The starting design was a 72-residue minibinder modelled against a FecR protein domain-containing protein.

Target sequence: MRKQAVHYALVFACGCAVAIGARAADAIGVVKTVKGAVHIERAAQSVDALIGSEVYGSDRIVTGPASSVGITLRDNTLLSEGSSSVLELNHFAFNTTTHDGALDATIRRGSLAVVDGKLAKAHPEAVRFSTPTTTLGVRGTEFIIEVGDGENTR

Starting binder: QSSYREDKTIFKEDPNGNSVELEIKDGTMNLLIRDKNGGVGRIREVYGDEPFPDSDEELDEYVDELLEQMNQ

Here is the predicted structure of the unmutated complex.
């Protein structure tokens, strides 16, 4: 009785288990609308955003001129990113049972419109939206943030 | 009460040339933030039920906090 049968059983079981979803990392949201040129920067890669594209923590969402994207997060937060914009999804966690979690996002340039979801309603203190110069807490049920370098306000 | 307010404007500027303007009108809060290098942020918030600071003192402190962040 050779050890090869035991090795195959262990390797076979480990092999099947190893194929488990490292890719099953939970998406934090989904792209619902796309206009123009929109891409997702993830680690060292850039992929086109399409309707139904999943977004993950640490993603950067970049829109070109005359472009926009709508994203729904797992807590039903609605994000609408305007043209020529950079949105960083720094962190998102949401427990669908307890409604505990955190949302941290930065709009580095351009515009972002936000409609609060379940996380902000349960734990407004856990939700922060930032610009390069300021960090904003949740105050209203919806808000718009615009970041420029001064040329658009003249 | 929480969305009922008379119009109000607060403007502050620091010695470095950063500024914050806060305006409350028609149930919205509008912020205009300018940094000394010409960067601009605009924030518009629609009040829900709460918790929005209602007193003039609370709004004044909020403007001070925003201005201070630009010096960090």
């Amino acid at each position: 009785m050779r050890k090869q049968a035991v090795h195959y059983a262990l390797v076979f079981a480990c092999g099947c288990a190893v194929a488990i979803g490292a890719r099953a990392a939970d998406a934090i949201g989904v792209v619902k609308t796309v206009k123009g040129a929109v891409h997702i920067e993830r680690a060292a890669q850039s992929v086109d955003a399409l309707i139904g594209s999943e977004v993950y923590g640490s993603d950067r969402i970049v829109t070109g001129p005359a472009s926009s994207v709508g994203i729904t997060l797992r807590d039903n937060t609605l994000l609408s990113e305007g043209s020529s914009s950079v949105l960083e999804l720094n962190h998102f966690a949401f427990n669908t049972t307890t409604h505990d979690g955190a949302l941290d996002a930065t709009i580095r340039r351009g515009s972002l419109a936000v409609v609060d979801g379940k996380l902000a309603k349960a734990h407004p203190e856990a939700v922060r939206f930032s610009t390069p110069t300021t960090t904003l807490g949740v105050r209203g049920t919806e808000f718009i943030i615009e970041v420029g370098d001064g040329e658009n306000t003249r | 009460q929480s969305s009922y307010r008379e119009d109000k404007t607060i403007f502050k500027e620091d010695p470095n040339g950063n500024s914050v303007e806060l305006e409350i009108k028609d149930g919205t809060m509008n912020l205009l933030i300018r940094d000394k290098n010409g960067g601009v942020g605009r924030i518009r918030e629609v009040y829900g039920d709460e918790p929005f600071p209602d007193s003039d003192e609370e709004l004044d402190e909020y403007v001070d906090e925003l201005l201070e962040q630009m010096n960090q």

The binder's fourth strand paired with a target strand, with backbone hydrogen bonds running from binder Val40, Arg42, Arg44 and Val46 to the target's Thr141 to Gly148 stretch. Between them, binder Ile43 lay against target Leu136 and Ile145, and binder Glu45 against target Arg139 and Phe143. The binder's third strand and helix also met target Thr134. All structures and binding changes described here were computed from predicted interfaces, not measured.

Predicted binding after Phe52Asp was weaker than that of the starting design, the first incumbent. Binder Phe52 sat in a loop without lasting target contact, and the mutant could not be placed reliably. Contacts did not explain the loss, though the ring may have supported the binder's own fold.

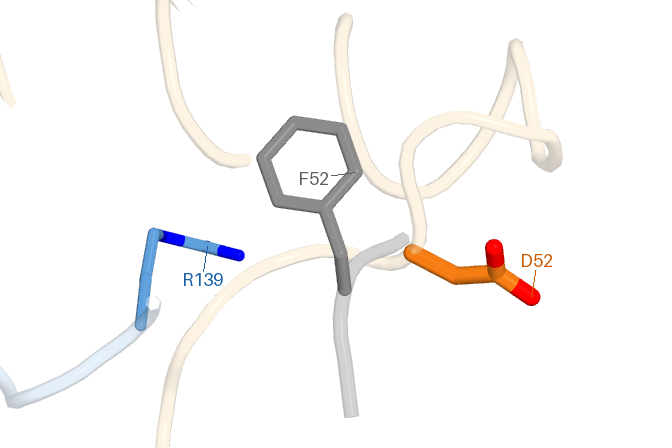
Phe52Asp is overlaid on the incumbent's pose, with the old side chain gray, the new one orange and target Arg139 blue. Only one of the repeated predictions is pictured each time, with dashes for its possible hydrogen bonds; some don't hold up in repeat predictions, and the text doesn't count them.

Gln69Met in the binder's helix produced looser predicted binding than the incumbent. The glutamine had touched target Thr134 and hydrogen-bonded to the backbone of Thr135. Methionine cannot donate that bond, although its own placement was uncertain.

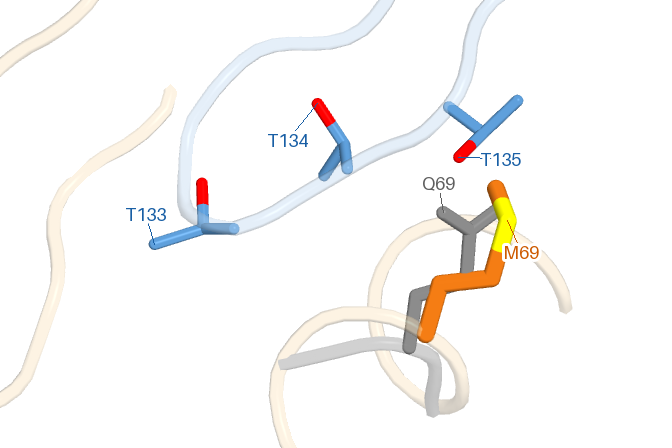
Gln69Met is overlaid on the incumbent's pose beside target Thr133, Thr134 and Thr135.

Val20Ile left modelled binding about where it was. This second-strand position had no persistent contact with the target, so an extra methyl group plausibly mattered little, though the mutant's pose was unresolved.

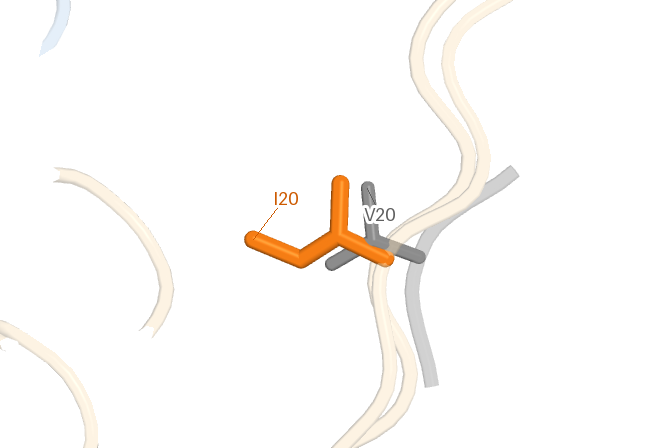
Val20Ile is shown with no target residue close enough to draw.

The computed outcome of Arg44Pro/Phe52Ile was a loss. Binder Arg44 had paired with the backbone of target Ile144, and no dependable complex emerged for the mutant. Proline lacks an amide hydrogen and suits strands poorly, but its effect could not be separated from the loop substitution.

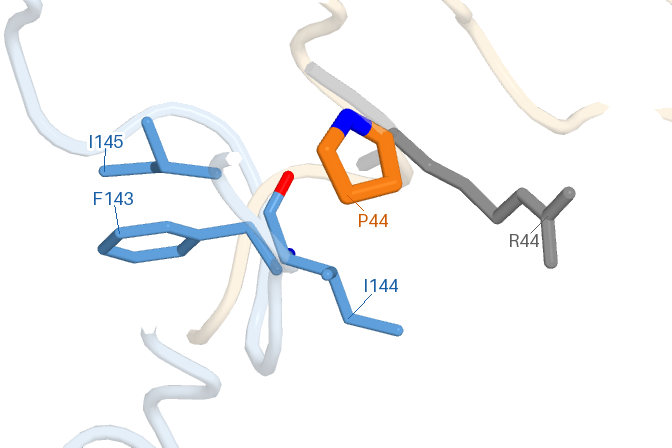
Arg44Pro is overlaid on the incumbent's pose near target Phe143, Ile144 and Ile145.

Binding after Glu45Arg was predicted to be weaker. The glutamate had rested on target Arg139 and Phe143. The new contacts were uncertain, but a positive charge beside Arg139 may have been repelled.

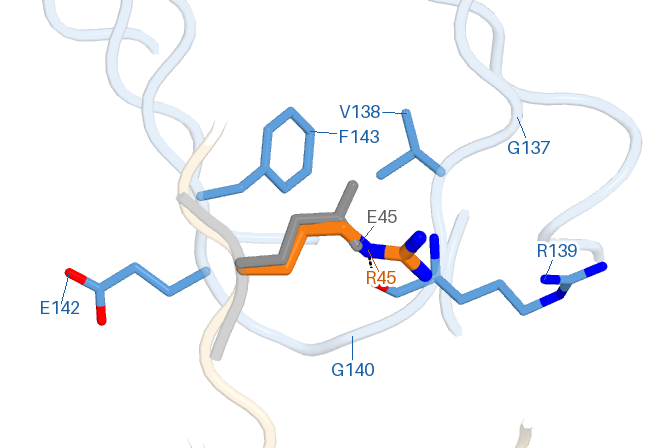
Glu45Arg is shown with target Arg139, Glu142 and Phe143.

Glu45Leu, compared with the incumbent, produced roughly equivalent modelled binding. Leucine kept the contacts with target Arg139 and Phe143, suggesting that the negative charge was dispensable. Elsewhere, binder Gln69 lost its hydrogen bond to target Thr135.

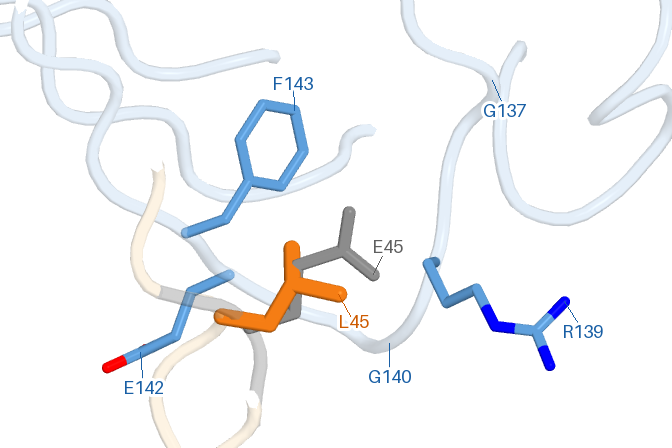
Glu45Leu appears beside target Arg139, Glu142 and Phe143.

Arg42Asp shifted predicted binding unfavorably. Binder Arg42 had paired with the backbone of target Glu146, and the mutant found no clear position. Aspartate is a poor strand former and may also have repelled that glutamate.

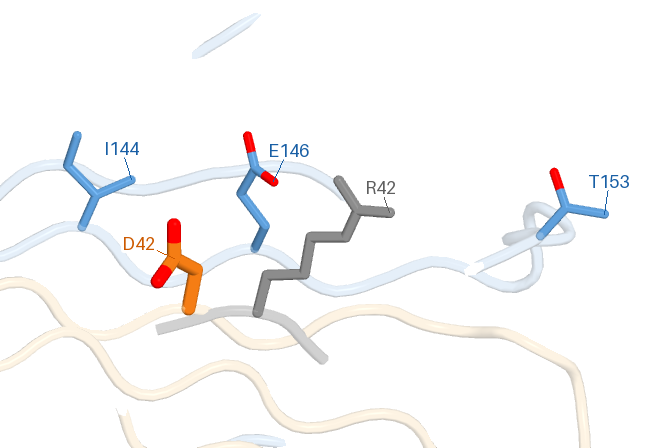
Arg42Asp is shown with target Ile144, Glu146 and Thr153.

The predicted outcome of Glu45Ile was an improvement, and this mutant became the incumbent. Isoleucine lay against target Arg139 and Phe143, while binder Glu50 gained contact with target Thr141. Leucine had reached the same partners without benefit, so hydrophobicity alone seemed insufficient. Isoleucine branches at its beta carbon, which favors extended backbones and may have steadied the pairing strand.

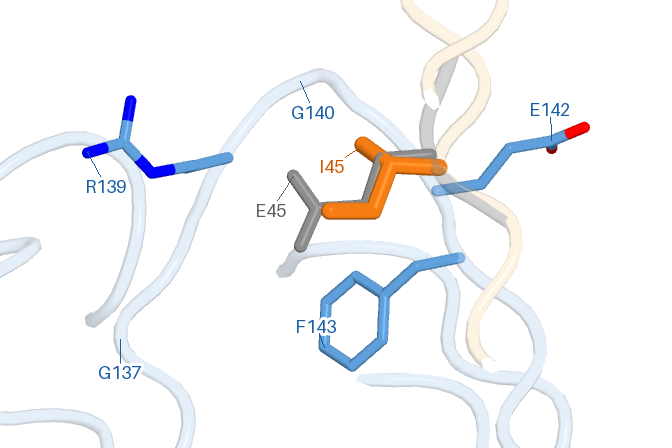
Glu45Ile appears with target Arg139, Glu142 and Phe143.

Modelled binding after Gln69Phe was about the same, and the substitution was not kept. The ring gave up the hydrogen bond to target Thr135 but leaned on both Thr134 and Thr135. Its broad face perhaps compensated in a way that methionine had not.

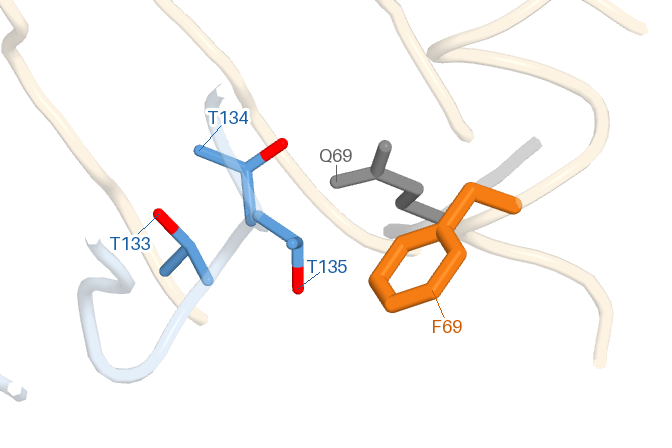
Gln69Phe is shown beside target Thr133, Thr134 and Thr135.

Leu31Val/Ile33Leu, in the binder's third strand, produced looser predicted binding. Position 31 lost its glancing contact with target Leu136, and position 33 left target Thr134 to graze Thr133. The binder shifted, separating its Ile43 from target Ile145 and its Tyr47 from target Gly140, and breaking the backbone bond from its Val46 to target Thr141. Neither substitution could be blamed alone.

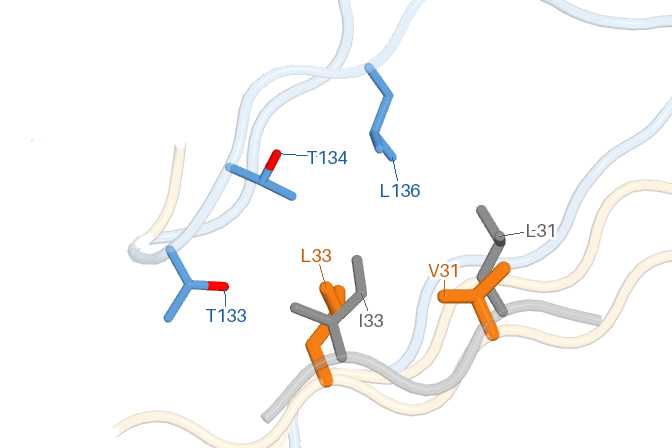
Leu31Val/Ile33Leu appears with target Thr133, Thr134 and Leu136.

Leu31Ala/Val40Tyr, placed in the incumbent, shifted computed binding sharply for the worse. Binder Leu31 had brushed target Leu136, and binder Val40 had paired with target Gly148. With no trustworthy structure for the mutant, a cavity left by alanine and crowding by tyrosine both remained possible causes.

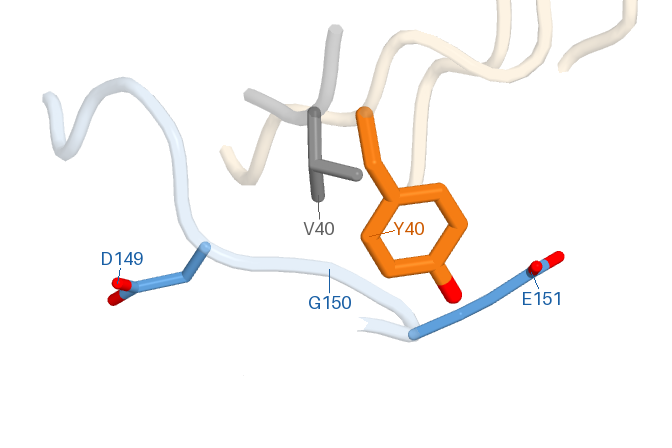
Val40Tyr is shown near target Asp149, Gly150 and Glu151.

The expected outcome of Val46Ala/Tyr47Phe was essentially no change, so the incumbent stayed. Alanine retained the backbone bonds to target Thr141 and Glu142, and phenylalanine still touched target Gly140. Their packing against target Glu142 and Arg139, respectively, disappeared, as did that of binder Glu50 against Thr141. The backbone pairing apparently mattered more than these contacts.

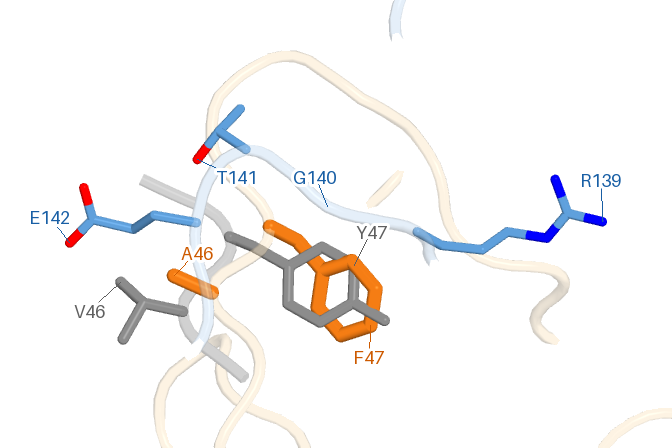
Val46Ala/Tyr47Phe appears alongside target Arg139, Gly140, Thr141 and Glu142.

Predicted binding after Leu31Trp was far weaker. Leucine had only skimmed target Leu136, and the mutant could not be positioned with confidence. The bulky indole may have disrupted packing within the binder or against the target.

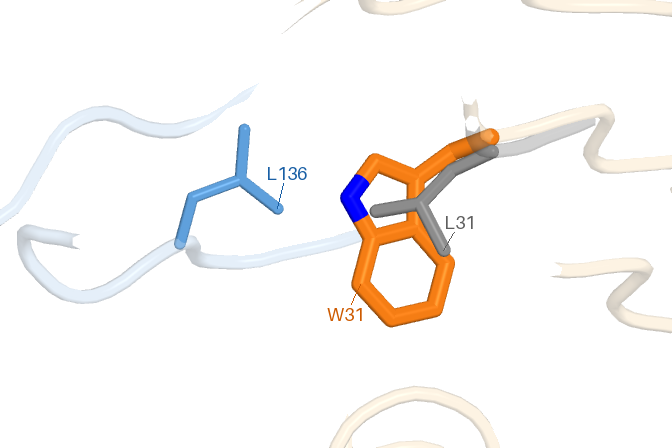
Leu31Trp is overlaid on the incumbent's pose next to target Leu136.

Glu50Leu, in a binder loop, produced looser modelled binding and an uncertain pose. The glutamate had touched target Thr141, but that contact had vanished harmlessly in Val46Ala/Tyr47Phe. The loop may instead have preferred a polar side chain.

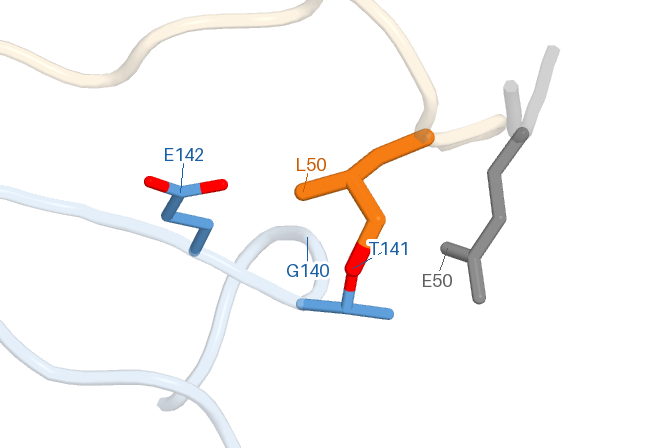
Glu50Leu is shown with target Gly140, Thr141 and Glu142.

Gly39Phe/Val46Lys gave a large favorable shift in predicted binding, and both substitutions were carried forward. Binder Gly39 had scarcely reached target Gly150, whereas phenylalanine rested on Gly148. Binder Lys46 kept valine's backbone pairing and packing, adding a hydrogen bond to target Thr141 and a salt bridge to Glu142. Binder Arg42 also formed a salt bridge with target Glu146, and binder Val40 replaced Asp35 against target Thr133. Both aromatic packing and charge pairing along this acidic strand could have helped, but neither substitution was tested alone.

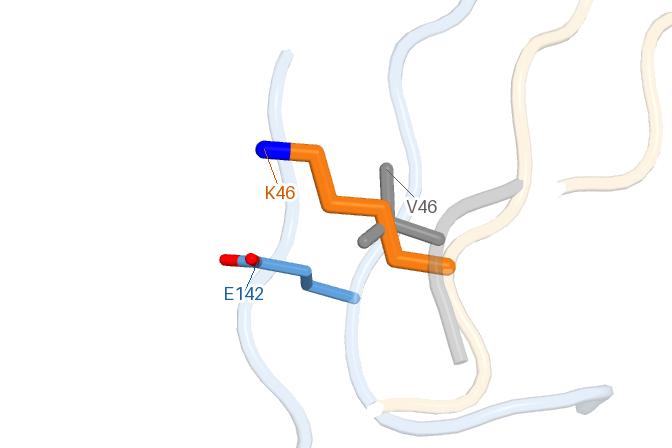
Val46Lys appears beside target Glu142.

The computed outcome of Gly41Val was an improvement, and it was kept. In the binder's fourth strand, glycine had made only faint contact with target Glu146, Val147 and Gly148, whereas valine packed against Thr131. Binder Phe39 moved from target Gly148 onto Pro132 and Thr133, binder Asp35 replaced Val40 at Thr133, and binder Tyr47 lost target Arg139. Valine probably filled a gap while stiffening the strand.

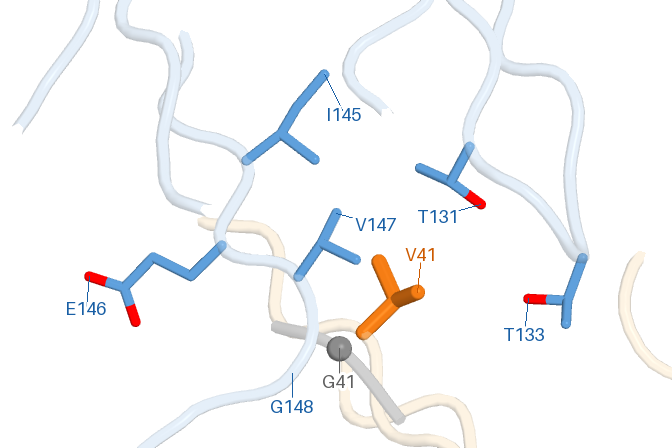
Gly41Val is shown with target Thr131, Thr133 and Ile145 through Gly148.

The best design overall carried Gly39Phe/Gly41Val/Glu45Ile/Val46Lys. Its interface was modelled with confidence, and its predicted binding was far stronger than that of the start.

Final binder: QSSYREDKTIFKEDPNGNSVELEIKDGTMNLLIRDKNGFVVRIRIKYGDEPFPDSDEELDEYVDELLEQMNQ

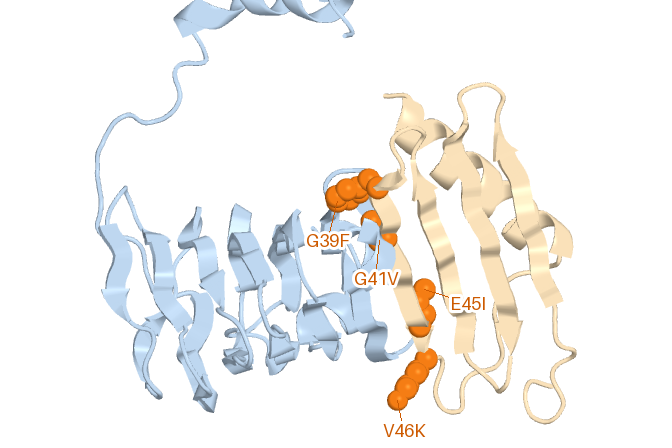
The final complex shows the target in pale blue and the binder in pale orange, with the substituted side chains as orange spheres.

For this target, the predictions favored an intact binder strand, pairing through the backbone at positions 40, 42, 44 and 46. Between these, they favored beta-branched hydrophobic side chains: binder Val41 against target Thr131, Ile43 against Leu136 and Ile145, and Ile45 against Arg139 and Phe143. Positive charge suited the target's acidic residues, with binder Arg42 finally bridging to target Asp149 and Glu151, and binder Lys46, introduced together with an aromatic residue at 39, bridging to target Glu142. Target Arg139 was met by the binder's acidic Asp54 and aromatic Tyr62.

Around that strand, the predictions favored keeping binder Leu31, Ile33, Glu50 and Phe52, with glutamine or phenylalanine at 69. They disfavored aspartate at 42 or 52, arginine at 45, leucine at 50, methionine at 69 and especially tryptophan at 31. Proline at 44, tyrosine at 40 and smaller residues at 31 also looked risky, though they were tried only in double mutants.